# Nanobody substitutions against a tRNA-binding domain

The target is a tRNA-binding domain-containing protein.

Target sequence: MEHVNPEPATIDAFMSFDIRVGKITKAEKNEKAIKPAYKLYIDFGSDIGEKQSSAQICQNYTEEQLVGKQILAVVNFPPRRVAGFKSEVLVLAAVCGDQGTVLIQPERDVNLGTRML

Starting nanobody (both chains numbered sequentially): QVQLQESGGGLEQAGDSLRLSCAASGLEDDDISYGWFRQAPGKEREFVAYIFVVIGFTYYTNSVKGRFTISRDNAKNTVYLQMNSLKPEDTAVYYCARSDAFGIVWLESFFDYWGQGTQVTVSS

Every structure and outcome here comes from computational prediction, and none is measured in an experiment.

## Nonpolar side chains of the three loops

What does I32V + F111I, in CDR1 and CDR3, do to the starting design, our first reference?

Result: the modelled interface deteriorates sharply. In the reference, I32 rests against target R80 and V82, while F111 only grazes target K35. Both replacements are smaller and may leave gaps, but the mutant has no reliable placement in which to check.

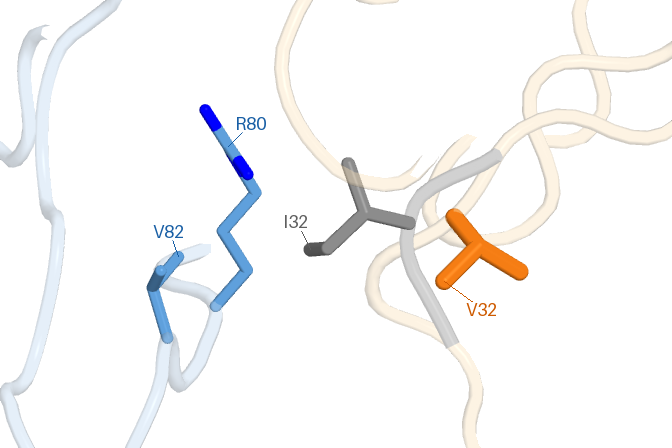
I32V beside target R80 and V82, with the old side chain gray, the new one orange and target residues blue. Throughout, dashed lines are the polar contacts of just the one model drawn; the text counts only contacts that most of the models share.

What if F111I is paired with a CDR2 substitution, as F52P + F111I?

Result: this is predicted to be severely damaging, with no dependable docking. The F52 ring lies against target F77 and L90. Proline offers less surface and constrains the backbone, though F111I could also be responsible.

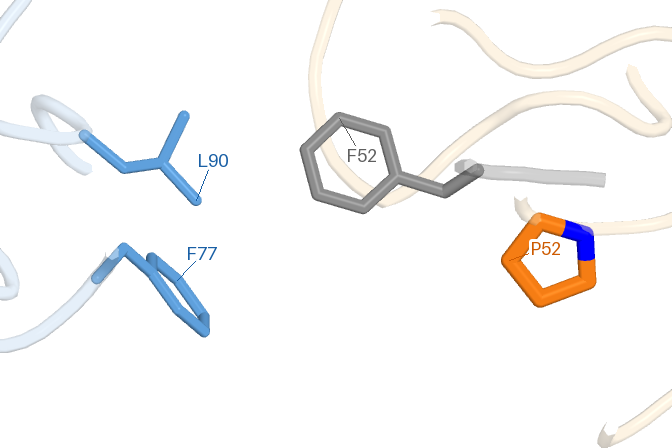
F52P with target F77 and L90.

How does I32V + Y113R fare, with its second substitution at the end of CDR3?

Result: it comes out far behind in the prediction, without a settled binding mode. Y113 normally meets target I34, a nonpolar partner that probably suits a ring better than a charge. I32V now appears in two losing mutants, but never alone, so the starting design stays the reference with the cause unresolved.

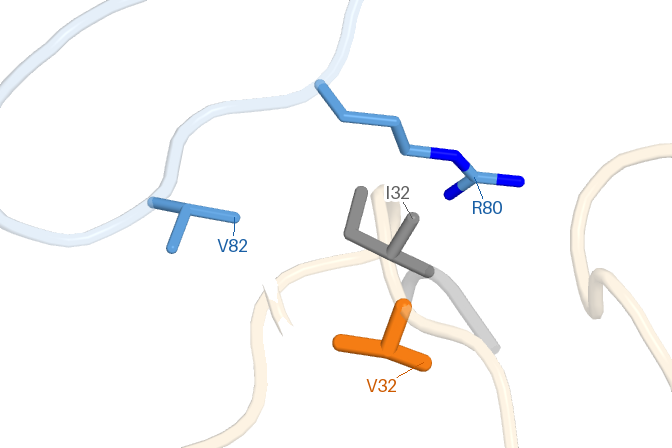
I32V, laid onto the earlier design's pose, with target R80 and V82.

## The middle of CDR3 and the neighbouring loops

What happens when two adjacent CDR3 residues gain polar groups, in F102Y + G103N?

Result: the modelled interface improves. Y102 keeps the phenylalanine's packing against target R80, S87, V89 and L90, and adds a hydrogen bond to the backbone of target P78. G103 only brushed target L90, whereas N103 hydrogen-bonds to target Q56. Binder D112 also engages target I34 and the K35 backbone, while binder S109 loses its bond to K35. Adding polar partners without sacrificing packing plausibly explains the gain, and both substitutions enter the reference.

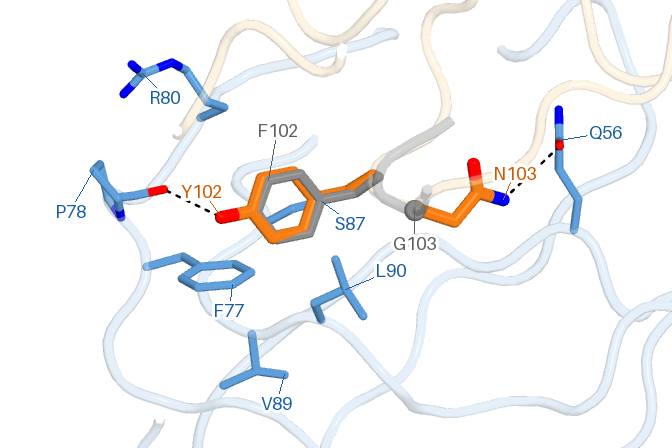
F102Y + G103N among target Q56, P78, R80, S87, V89 and L90.

Next, what of V54L + A101S, in CDR2 and CDR3?

Result: the pair is predicted to diminish binding. Binder V54 touches target P78 and R80, but the longer leucine retains only R80. S101 preserves the alanine's contact with target Q56 and adds a hydrogen bond to it. Elsewhere, packing appears at target A83 and M1, but binder D112 loses its bond to the K35 backbone. The losses seem to outweigh the additions.

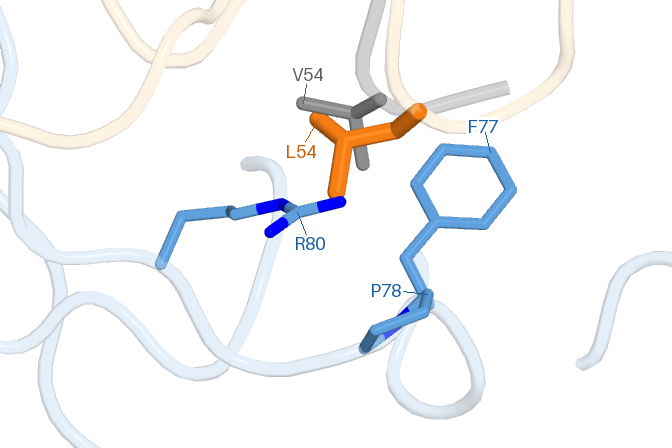
V54L near target F77, P78 and R80.

How does the interface respond to D30W + V54E + F110I, one substitution per loop?

Result: it deteriorates greatly in the model, leaving no trustworthy arrangement. D30 lies against target R80 and hydrogen-bonds to the R81 backbone, a polar setting that may not suit bulky tryptophan. V54E brings charge beside target P78, and F110I removes a ring from target Q56 and V95. Any of the three could matter.

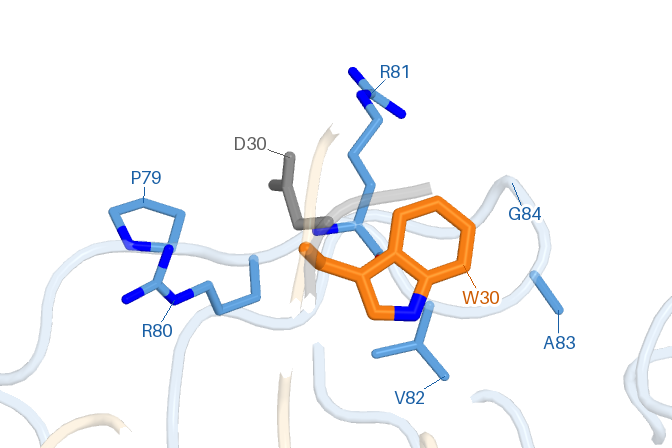
D30W alongside target R80, R81, V82 and A83.

What follows from placing charges in CDR1 and CDR3 with I32E + N103K?

Result: the prediction puts this mutant far behind, and cannot place it with confidence. Glutamate might seem a match for target R80, but it replaces an isoleucine that also covers nonpolar target V82. Lysine, meanwhile, may not reproduce the short N103 amide's bond to target Q56.

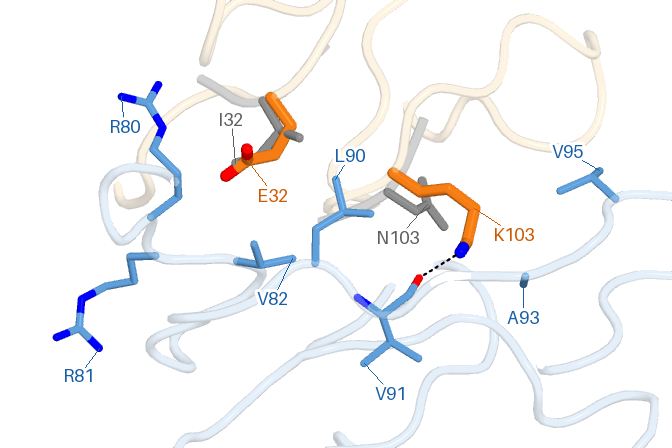
I32E + N103K, with target residues including R80, V82 and L90.

## CDR2 and the later stretch of CDR3

What is the effect of V53T + L107R + S109E, spread over CDR2 and CDR3?

Result: the combination is predicted to be advantageous. V53 had no lasting target contact, whereas T53 makes a backbone hydrogen bond to target R80. R107 gives up the leucine's packing on target V95, only skimming V95 and G97, and E109 grazes target K35 as serine did. Binder Y102 gains a backbone-to-backbone bond with target S54. The new bonds may reflect better-seated loops, though no single substitution can take the credit. All three carry forward.

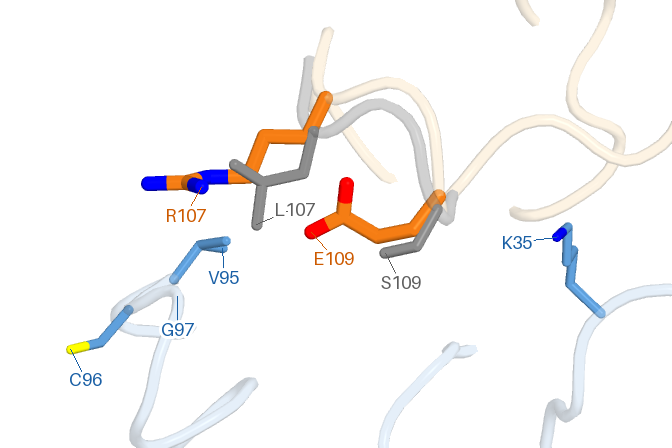
L107R + S109E near target K35, V95, C96 and G97.

Against this reference, where does F52D + V54I + E109R land?

Result: it is predicted to be highly damaging, and no convincing complex emerges. Aspartate replaces the ring beside target F77 and L90 with a charge, probably a poor match for that greasy patch. Isoleucine adds bulk by target P78 and R80, and arginine brings like charge near target K35.

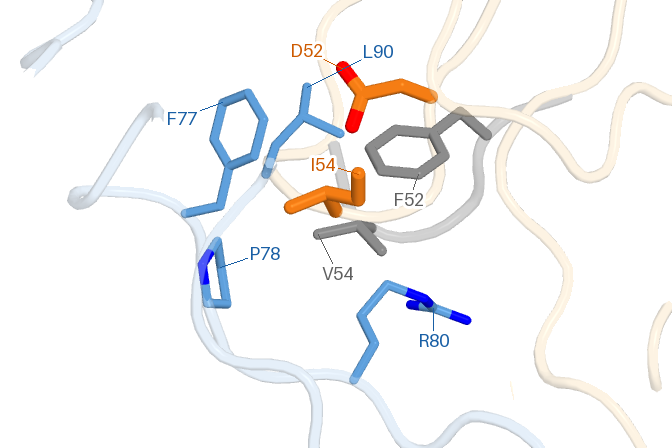
F52D + V54I with target F77, P78, R80 and L90.

And if the same charge reversal stays within CDR3, as S99M + E109R?

Result: the modelled interface deteriorates steeply. M99, like serine, hardly reaches target Q56. R109 trades a faint contact with target K35 for a hydrogen bond to the target C96 backbone. Binder D29 bonds to target G84 and binder R107 packs against V95, while binder F52 leaves L90 and T53 loses its R80 bond. These exchanges do not readily explain so large a drop.

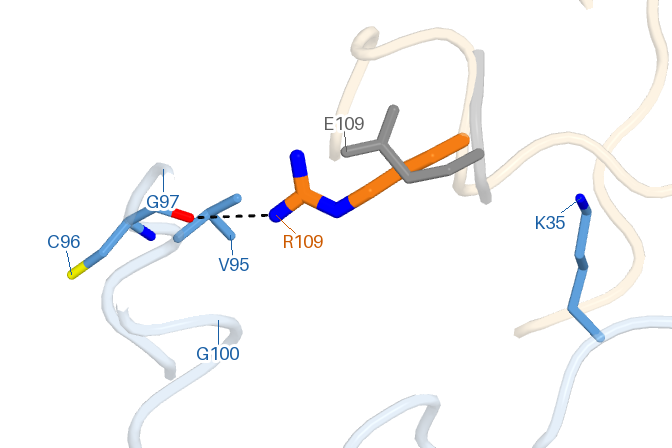
E109R with target K35, V95, C96 and G97.

What about exchanging aromatics in CDR2 and CDR3, with F52W + Y102F?

Result: this is predicted to diminish binding greatly, and the docking becomes uncertain. Y102F removes the hydroxyl that can bond to the target P78 backbone, while tryptophan may crowd target F77 and L90. The starting design docks with F102, which casts suspicion on W52 without isolating it.

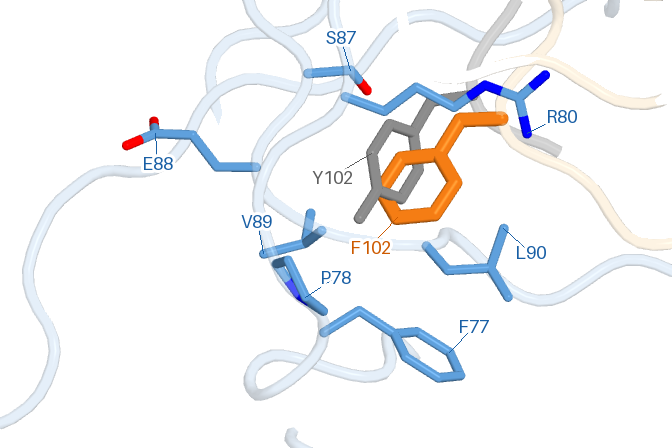
Y102F among target F77, P78, R80, S87, V89 and L90.

## CDR3 and the edges of the interface

How does the CDR3 pair I104L + D112A compare with the reference?

Result: it comes out ahead in the prediction. L104 packs against target L90, as isoleucine did. A112 keeps the aspartate's contact with target I34 but gives up its packing and hydrogen bond at target K35. Binder D100 now meets target A33 and bonds to the I34 backbone, and binder D29 bonds to the target G84 backbone. Perhaps the smaller alanine lets CDR3 resettle. The gain comes despite binder F52 losing target L90, and binder T53 and V54 losing R80. Both substitutions join the reference.

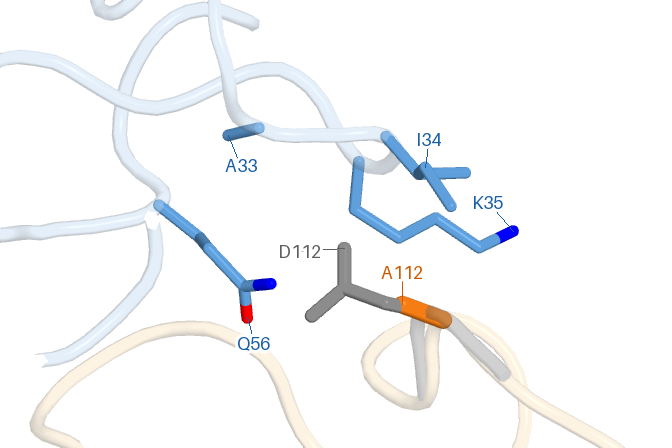
D112A beside target A33, I34, K35 and Q56.

What happens when Y59N + Y113G replaces a tyrosine in both CDR2 and CDR3?

Result: the modelled interface deteriorates. Y59 packs against target H3 and bonds to its backbone, while the shorter asparagine scarcely reaches it. Glycine abandons the Y113 contact with target I34, and binder R107 loses a bond it has formed to the target V95 backbone. These outlying rings appear to supply useful surface.

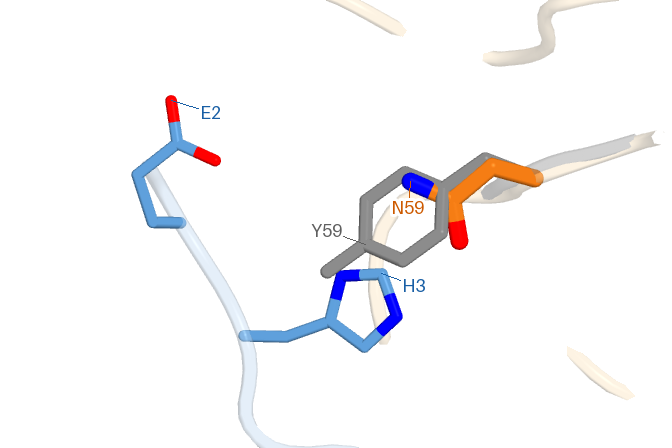
Y59N next to target E2 and H3.

What does a more polar CDR3, A101S + L104D, bring?

Result: it is predicted to be damaging. S101 still touches target Q56 and adds a bond to target S54, but D104 nearly loses the leucine's contact with target L90, probably because a carboxylate suits that nonpolar partner poorly. Binder V54 picks up target F77, while binder D29 and R107 lose their bonds to target G84 and V95.

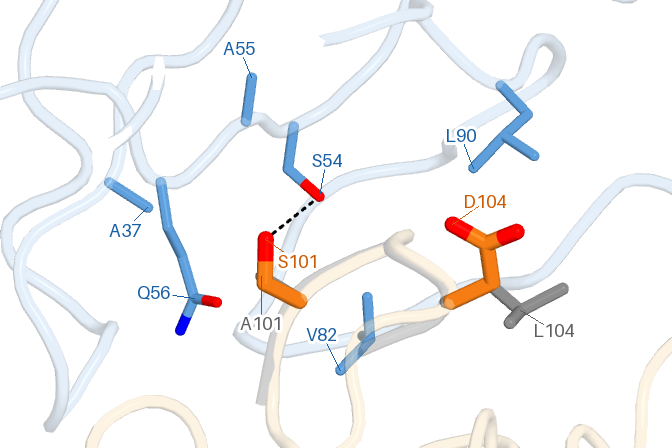
A101S + L104D with target S54, Q56, V82 and L90.

How does replacing aspartates in CDR1 and CDR3, through D30P + D100S, play out?

Result: the mutant falls far behind in the prediction. P30 still touches target R81 but loses the R80 packing and the bonds to the R81 backbone, consistent with proline having neither a backbone NH nor a carboxylate. S100 loses the aspartate's packing on target A33 and its bonds to the I34 and K35 backbone. Binder Y102, R107 and E109 also shed hydrogen bonds, suggesting that CDR3 loosens more widely.

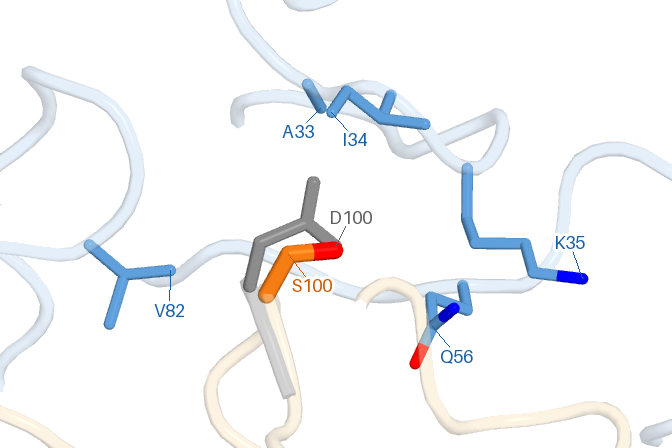
D100S with target A33, I34, K35, Q56 and V82.

## The whole interface

The best design carries V53T, F102Y, G103N, I104L, L107R, S109E and D112A. It is confidently modelled and comes out far ahead of the start in the prediction.

Final sequence: QVQLQESGGGLEQAGDSLRLSCAASGLEDDDISYGWFRQAPGKEREFVAYIFTVIGFTYYTNSVKGRFTISRDNAKNTVYLQMNSLKPEDTAVYYCARSDAYNLVWREEFFAYWGQGTQVTVSS

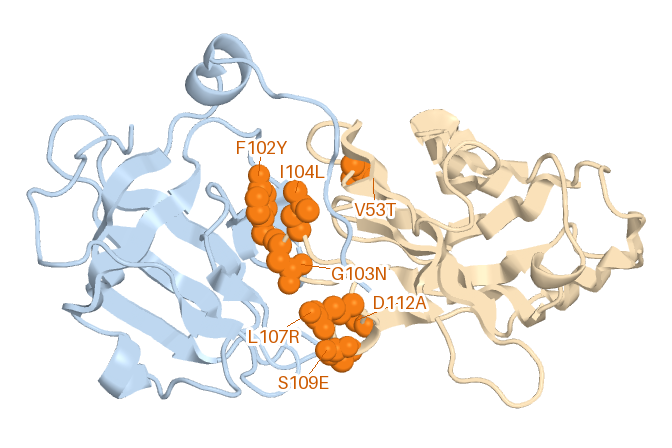
The final complex, with the target pale blue, the binder pale orange and side chains that differ from the start as orange spheres.

What does this target want? Substitutions always come in groups here, so preferences at single positions are inferences. The predictions favor tyrosine at binder position 102, packed among target R80, S87, V89 and L90 and bonded to the P78 backbone, with asparagine at 103 reaching target Q56. Around them they favor nonpolar binder residues: I32 on target R80 and V82, F52 and I55 on F77, V54 on P78, L104 on L90, and V105 and F110 on V95.

They also favor binder aspartates at 29, 30 and 100 to bond with exposed target backbone, tyrosines at 59 and 113 to cover target H3 and I34, and small alanines at 101 and 112. They disfavor mutants that put charge against the nonpolar patches, proline at binder 30 or 52, or arginine at 109. An extra hydrogen bond does not guarantee a predicted gain, as both mutants containing A101S show.